Designing a minibinder against a Streptomyces tail terminator

The site on this tail terminator, from an unclassified Streptomyces, posed a mixed chemical problem. A binder had to satisfy exposed strand backbone, cover nonpolar side chains and fit among closely spaced acidic and basic groups. Nothing was measured experimentally: all structures and outcomes here came from computational prediction.

Target sequence, possibly one domain of the protein: MTAQVAAAITAESGKPVGLGKMPRSDDGVTPVLPPYHILYSIDSTFDGAPFTDENEDAHLVYQVTSVSGPDPEIPQSGGDQTQTEWLADKARIALLGRNPTTGAWLHNITAPGYQCMSRGIDIEPGAVPDPADGIMSYVQRFRFDLTPTT

Starting binder, 92 residues: GLPFQLTFGGFQGKLYRNDDDDYRLNIDINKNKISKRRLRRLLEQQFQEVIDNIFGDDDADEVRRQFRRMRRILRDDDGSREYFFDILIKRR

Folding the sequences together gives this model.
Amino acid sequence: MTAQVAAAITAESGKPVGLGKMPRSDDGVTPVLPPYHILYSIDSTFDGAPFTDENEDAHLVYQVTSVSGPDPEIPQSGGDQTQTEWLADKARIALLGRNPTTGAWLHNITAPGYQCMSRGIDIEPGAVPDPADGIMSYVQRFRFDLTPTT
Amino acid sequence: GLPFQLTFGGFQGKLYRNDDDDYRLNIDINKNKISKRRLRRLLEQQFQEVIDNIFGDDDADEVRRQFRRMRRILRDDDGSREYFFDILIKRR
């Protein structure tokens, strides 16, 4: 499921997504320069007691950190709030967006034998720290509620 | 197919019919804008209206099952405030 979340974000932003750390280039070692996202798996829970029909729902929480920094093609540039907001908007579209004709999720994100019945978000903007290193970031948290298809 | 707009006592939903027997109900909930008691009451009223006016008695059990899942998700206090539901209903 984590890989599907990362792929959906990259499909919308066109930017790489690091899994629990900053993304690396194809050599697996060299850090990728901003802009990019970092995806964290925060929580994974399954509902219920073992003796109820309703105890197989899955709840997953991811944090998406959208990162803006210096553009190597613009000397003395730094990250900016507008770029982090653009990246965060693309992440929101990737994870909450729907096809307006069918109502289906724009990006299907689930597990075998499950459907994603709901997605949730905290309405809490991420901290915008002092850009001491020319880096700015925006933090989002998304919840995915999966239910059995049976 | 084109969605039908549904009003749920101040909430808006969209009902999609994608095949003869396949329905998709999108409902968006912001828990910051409604009390827990009022939310429960409005959902129960809208659930019954959907059964009575759109799906009928033959589909009522499936609609009730999906509504129970929705209520269970909304009852969990995990800090999330916005919920975007995609409820799949297959008619018989």

In the starting model, the binder's fourth strand paired with the target backbone from M117 to I121. Its second and third strands lay against the target loop around G103, and its second helix crossed target M117 and D145. A script chose the replacements, and each round was built on and compared with the best design so far, called the baseline.

Round 1. D to R at position 76 was tried with D to Q at position 78; predicted binding rose. Binder D76, on the second helix, had sat near the like charge of target D47. R76 formed a salt bridge with that residue and packed against target H59. In the following loop, Q78 gave up the old aspartate's salt bridge to target R143. Turning repulsion into attraction was a plausible source of the gain, although neither replacement was tested alone. Both entered the baseline.

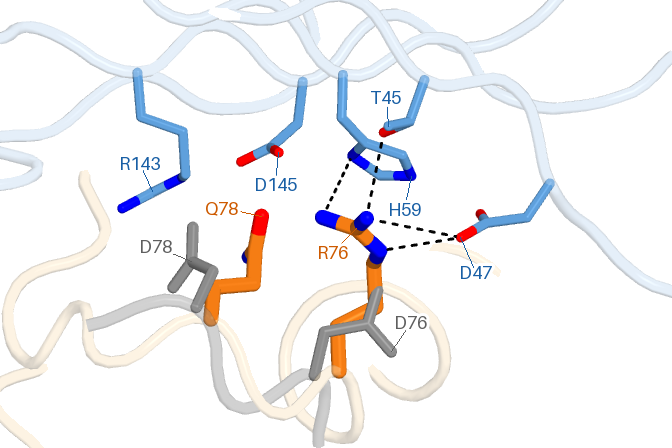
D to R at position 76 and D to Q at position 78 with target D47, H59 and R143; old side chains are gray, new ones orange and target residues blue. Each close-up shows one of several predicted models, with close polar atoms joined by dashes; the discussion ignores those that don't recur across predictions.

Round 2. For E to L at position 82 with Y to L at position 83, the predicted outcome was little change in affinity. On the fourth strand, L82 exchanged a backbone hydrogen bond to target R143 for packing and backbone pairing with target I121, which binder R81 also paired with. L83 lost the tyrosine's packing on R143, and binder S80 lost its hydrogen bonds to the target. Gains and losses may have cancelled, and the baseline stayed.

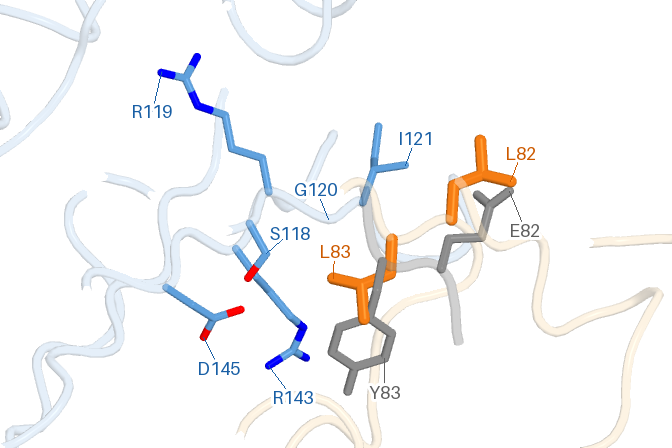
E to L at position 82 and Y to L at position 83, with target I121 and R143.

Round 3. With Q to D at position 66 and I to L at position 73, the modelled interface was likely worse than the baseline's. Position 66, on the second helix, had little target contact either way. Farther along, L73 still packed on target D145 but no longer on M117. Binder I87 also left M117, while binder R69 traded its hydrogen bond to the target P148 backbone for a salt bridge with target D57. The helix may have sat less well, and the pair was dropped.

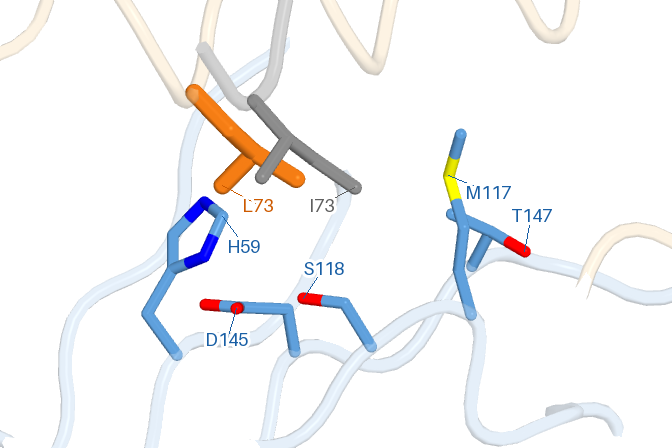
I to L at position 73, with target M117 and D145.

Round 4. The computed verdict on N to H at position 26 with R to T at position 76 was much weaker binding. H26, on the third strand, kept the asparagine's contacts and added a hydrogen bond to target R98. The short, neutral T76 scarcely reached target D47 or H59, so the salt bridge disappeared. This pointed to position 76 as the likelier cause, though binder Y16 and F84 also lost contacts. Neither replacement was kept.

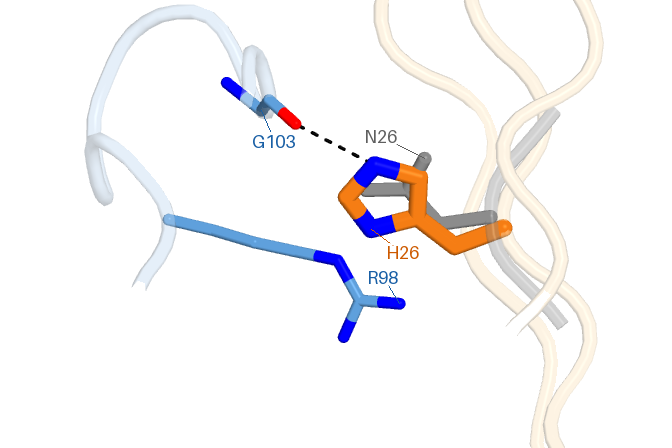
N to H at position 26, with target R98 and G103.

Round 5. With Y to H at position 16 and M to Q at position 70, the binder was predicted to fall far short of the baseline. Binder Y16, on the second strand, had packed along target T101, T102 and G103 and hydrogen-bonded to the P100 backbone. Binder M70 had only grazed target M117. The variant could not be placed reliably, so its contacts were unknown. A smaller, more polar ring may have covered the loop poorly, or Q70 may have unsettled the second helix. The pair was discarded.

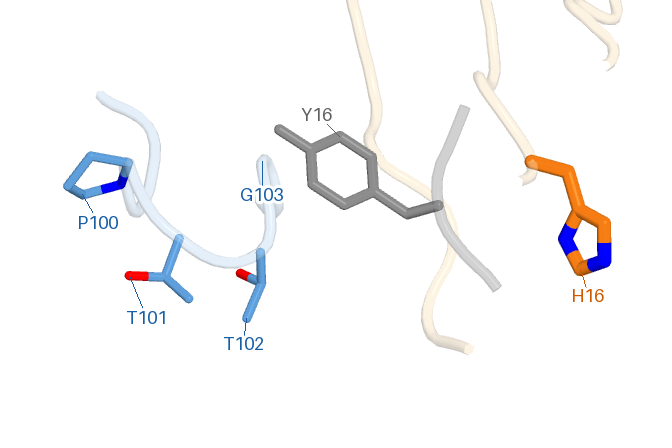
Y to H at position 16, with target P100 to G103.

Round 6. I to V at position 73 was tried with F to M at position 84; binding held about steady in the model. M84, on the fourth strand, preserved backbone pairing with target R119 and packing on L96 and W105, and reached R98. A flexible nonpolar chain could apparently stand in for the ring. V73 lost target M117, as L73 had, so that loss alone did not readily explain round 3. The baseline was unchanged.

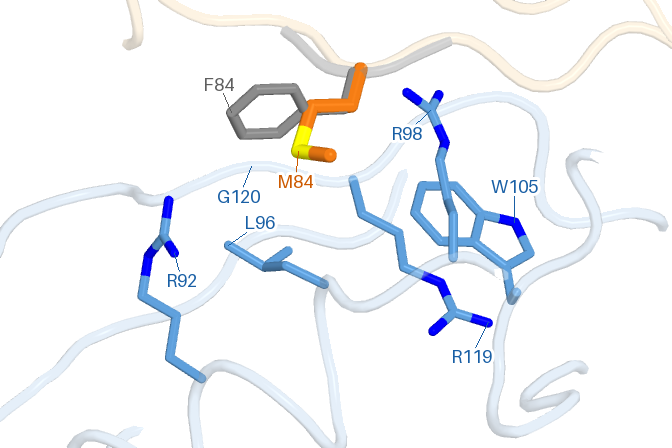
F to M at position 84, with target L96, R98, W105 and R119.

Round 7. For R to Y at position 24 with I to T at position 27, the prediction was a large loss of affinity. Both lay on the third strand, where R24 had packed on target G103 and A104 and I27 had made no lasting target contact. No dependable binding arrangement emerged. The ring may have fitted the loop badly, or the polar threonine may have weakened the binder's fold. Neither was retained.

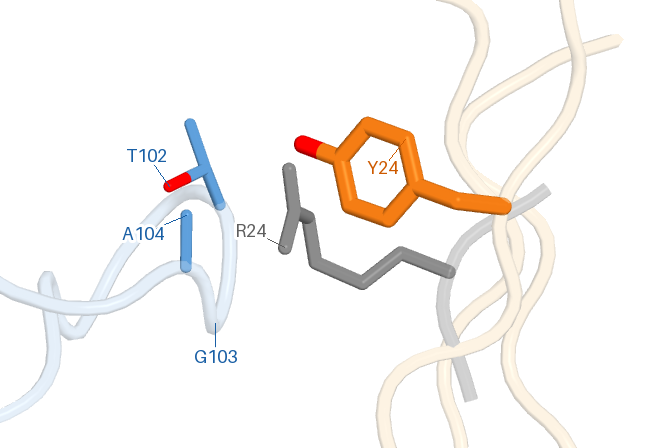
R to Y at position 24, with target T102, G103 and A104.

Round 8. With S to N at position 80 and I to F at position 87, the computed interface was likely poorer than the baseline's. The loop serine had hydrogen-bonded to target D122 and R143, whereas N80 made no persistent contact. F87, on the fourth strand, packed on target M117 as the isoleucine had. Elsewhere, binder Q66 gained a hydrogen bond and Y16 lost one. The detached loop or the bulkier ring could have been responsible, and both replacements were set aside.

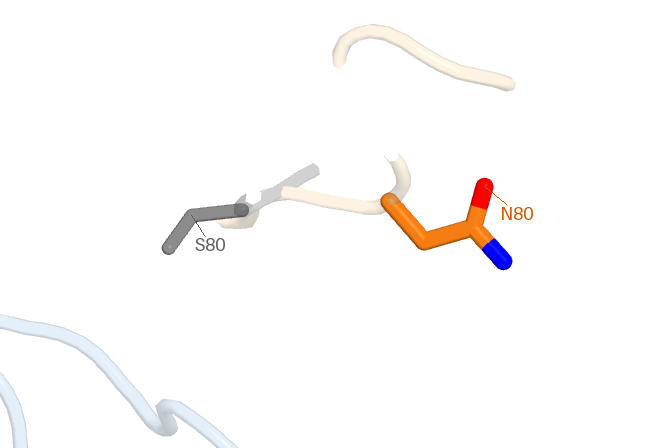
S to N at position 80, with the old binder overlaid on the new pose and no target residue near enough to draw.

Round 9. M to H at position 70 with F to D at position 84 greatly worsened predicted binding. The model found no trustworthy placement. Binder F84 had covered target L96 and W105, and burying a carboxylate against such nonpolar groups would probably cost water contacts with little return. However, binder M70 had also been replaced in round 5 and might have mattered despite its slight target contact. The baseline stood.

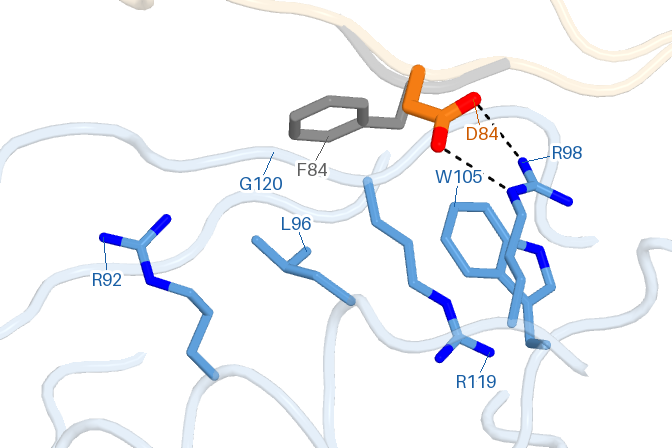
F to D at position 84, with target L96, W105 and R119.

Round 10. With Y to F at position 16 and Y to L at position 83, the binder was predicted to outbind the baseline. F16 lacked the hydrogen bond to target P100 but still packed along T101 to G103, suggesting that the ring mattered more than the hydroxyl. L83 again left target R143, and binder S80 lost its hydrogen bonds. Binder R81 gained backbone pairing with target I121, and binder E82 a salt bridge with target R92, which the leucine of round 2 could not have made. Binder D77 came near the like charge of target D145. The credit could not be divided, and both replacements joined the baseline.

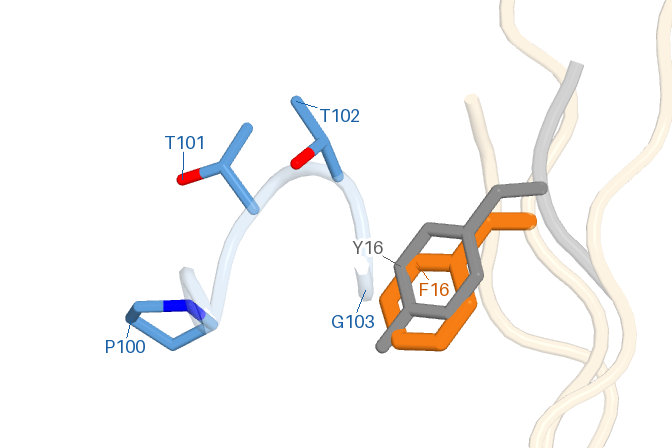
Y to F at position 16, with target P100 to G103.

Round 11. S to M at position 80 was tried with E to L at position 82; modelled binding dropped. M80 packed on target G120, I121, D122 and R143, which the serine had only brushed. L82 kept its pairing with target I121 and reached I123, but lost the R92 salt bridge. Extra nonpolar contact seemed a poor trade in this charged region, and the pair was dropped.

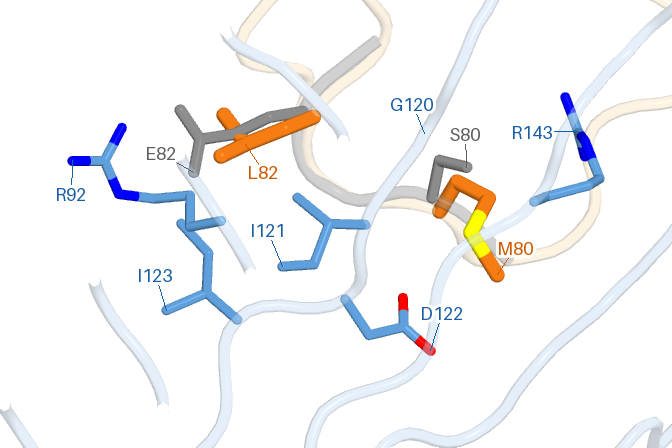
S to M at position 80 and E to L at position 82, with target R92, I121, D122 and R143.

Round 12. For E to L at position 82 with F to Y at position 84, predicted affinity was essentially unchanged. L82 again lost the salt bridge to target R92, while Y84 kept the packing on target L96 and W105 and added R98. Either the bridge was dispensable or the new contact offset its loss. The baseline was retained.

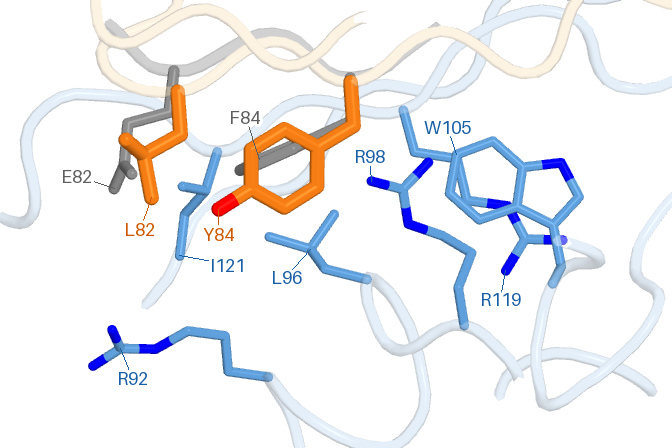
F to Y at position 84 and E to L at position 82, with target R92, L96, R98 and W105.

Round 13. With R to I at position 24 and S to M at position 80, the predicted interface was likely inferior to the baseline's. I24 still packed on target G103 and A104, and M80 again covered target G120 to D122 and R143. Binder D77 gained a salt bridge with R143, but binder R76 approached that same positive charge, and binder D86 lost its hydrogen bond to target W105. As in round 11, methionine may have crowded the loop. Neither was kept.

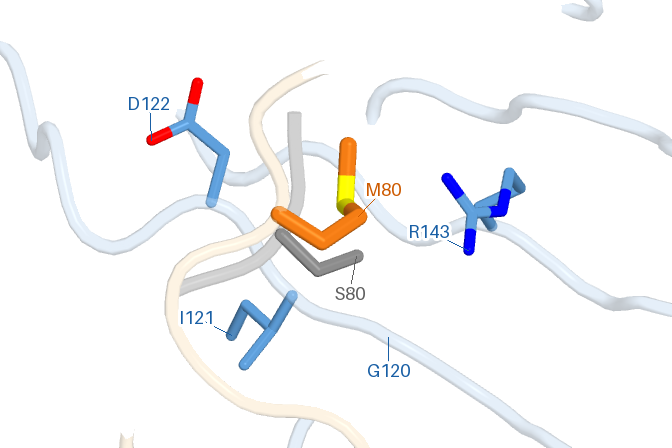
S to M at position 80, with target G120, I121, D122 and R143.

Round 14. The model's verdict on R to E at position 81 with F to Y at position 84 was weaker binding. E81 kept the fourth strand's pairing with target I121 but lost the arginine's packing on I123. Y84 added a hydrogen bond to target R92, while binder F85 lost its backbone bond to target R98. Because Y84 had been tolerated in round 12, the charge reversal was the likelier cause. The pair was not carried forward.

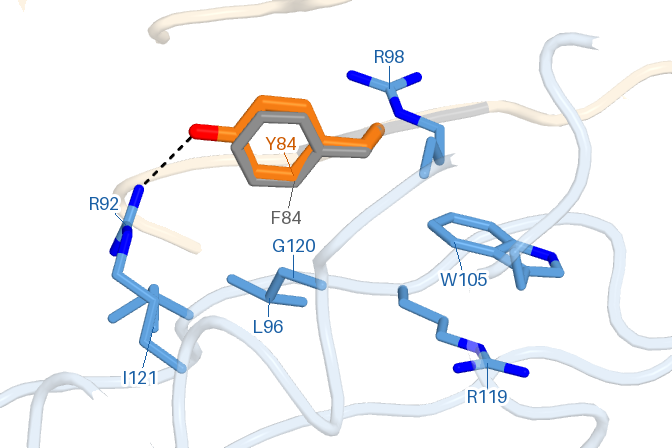
F to Y at position 84, with target R92, L96, R98 and W105.

Round 15. With D to S at position 77 and D to N at position 86, the binder was predicted to underperform the baseline. In the loop, S77 removed the like-charge pairing with target D145 and packed on R143. On the fourth strand, N86 hydrogen-bonded to the target G103 backbone instead of W105, and binder F85 lost its bond to target R98. These shifts may have outweighed any relief from repulsion. The baseline stayed.

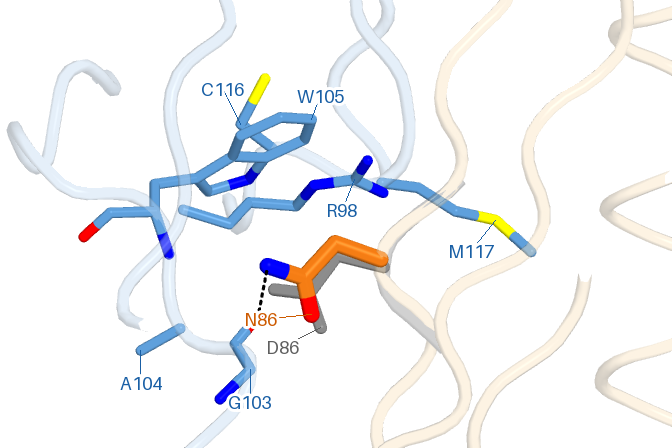
D to N at position 86, with target R98, G103 and W105.

Round 16. D to S at position 77 was tried with E to L at position 82; computed binding fell. S77 again packed on target R143, and binder S80 regained a hydrogen bond to target D122. L82 held on to target I121 but lost the R92 salt bridge. That loss may have contributed, but S77 had now appeared in two weaker designs, which its contacts did not explain. Both replacements were discarded.

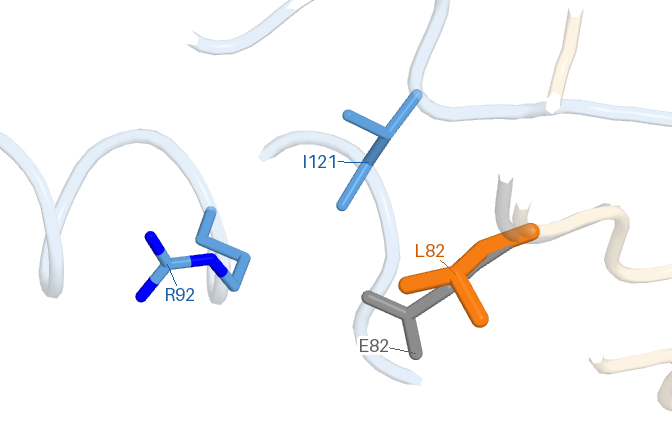
E to L at position 82, with target R92 and I121.

Round 17. For L to F at position 83 with F to M at position 84, the predicted outcome was a loss of affinity. F83 packed on target R143, much as the original tyrosine had, and M84 still covered target L96 and W105. Binder R81 and E82 both lost backbone pairing with target I121. Since M84 had been tolerated in round 6, the ring at position 83 may have pried this end of the strand away. Neither was adopted.

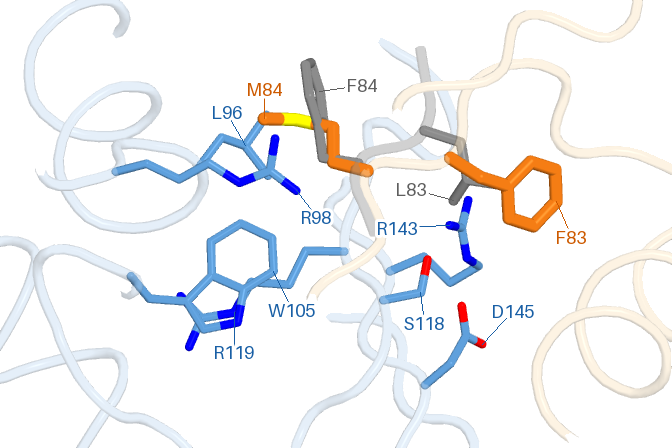
F to M at position 84 and L to F at position 83, with target L96, W105 and R143.

The best design overall came from round 10. It carried Y to F at position 16, D to R at position 76, D to Q at position 78 and Y to L at position 83. It was predicted to bind far better than the starting design, with a confidently modelled interface.

Final sequence: GLPFQLTFGGFQGKLFRNDDDDYRLNIDINKNKISKRRLRRLLEQQFQEVIDNIFGDDDADEVRRQFRRMRRILRRDQGSRELFFDILIKRR

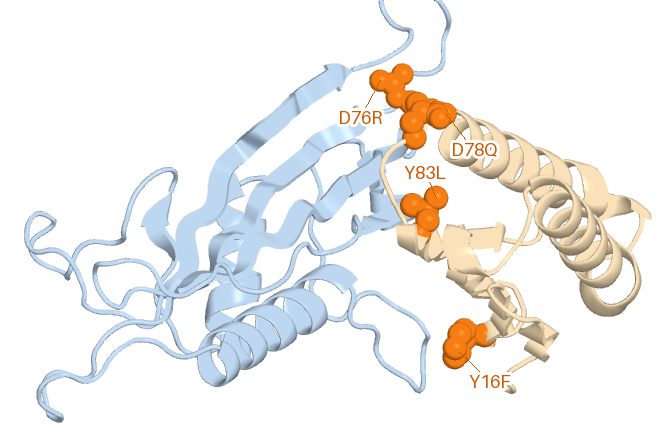
The final complex, with the target pale blue, the binder pale orange and side chains that differ from the start as orange spheres.

The predictions favored a binder whose fourth strand paired with target M117, R119 and I121. That strand did best with leucine rather than a ring at position 83, and with a large, mostly nonpolar side chain at position 84 against target L96 and W105. Beside it, binder R81 packed on target I123, E82 met R92 and D86 bonded to W105. The target loop around G103 suited a phenyl ring at binder position 16, alongside binder R24 and N26. The target's acidic patch suited arginines, with binder R76 at D47 and binder R72 at D57, while binder I73 and I87 covered target M117.

The predictions argued against an acidic or short side chain at position 76, acids at positions 81 and 84, larger residues at position 80, serine at position 77 and polar replacements of M70. Since replacements came in pairs, each of these preferences remained an inference. Added contacts or the removal of a nearby like charge did not by themselves ensure better predicted binding.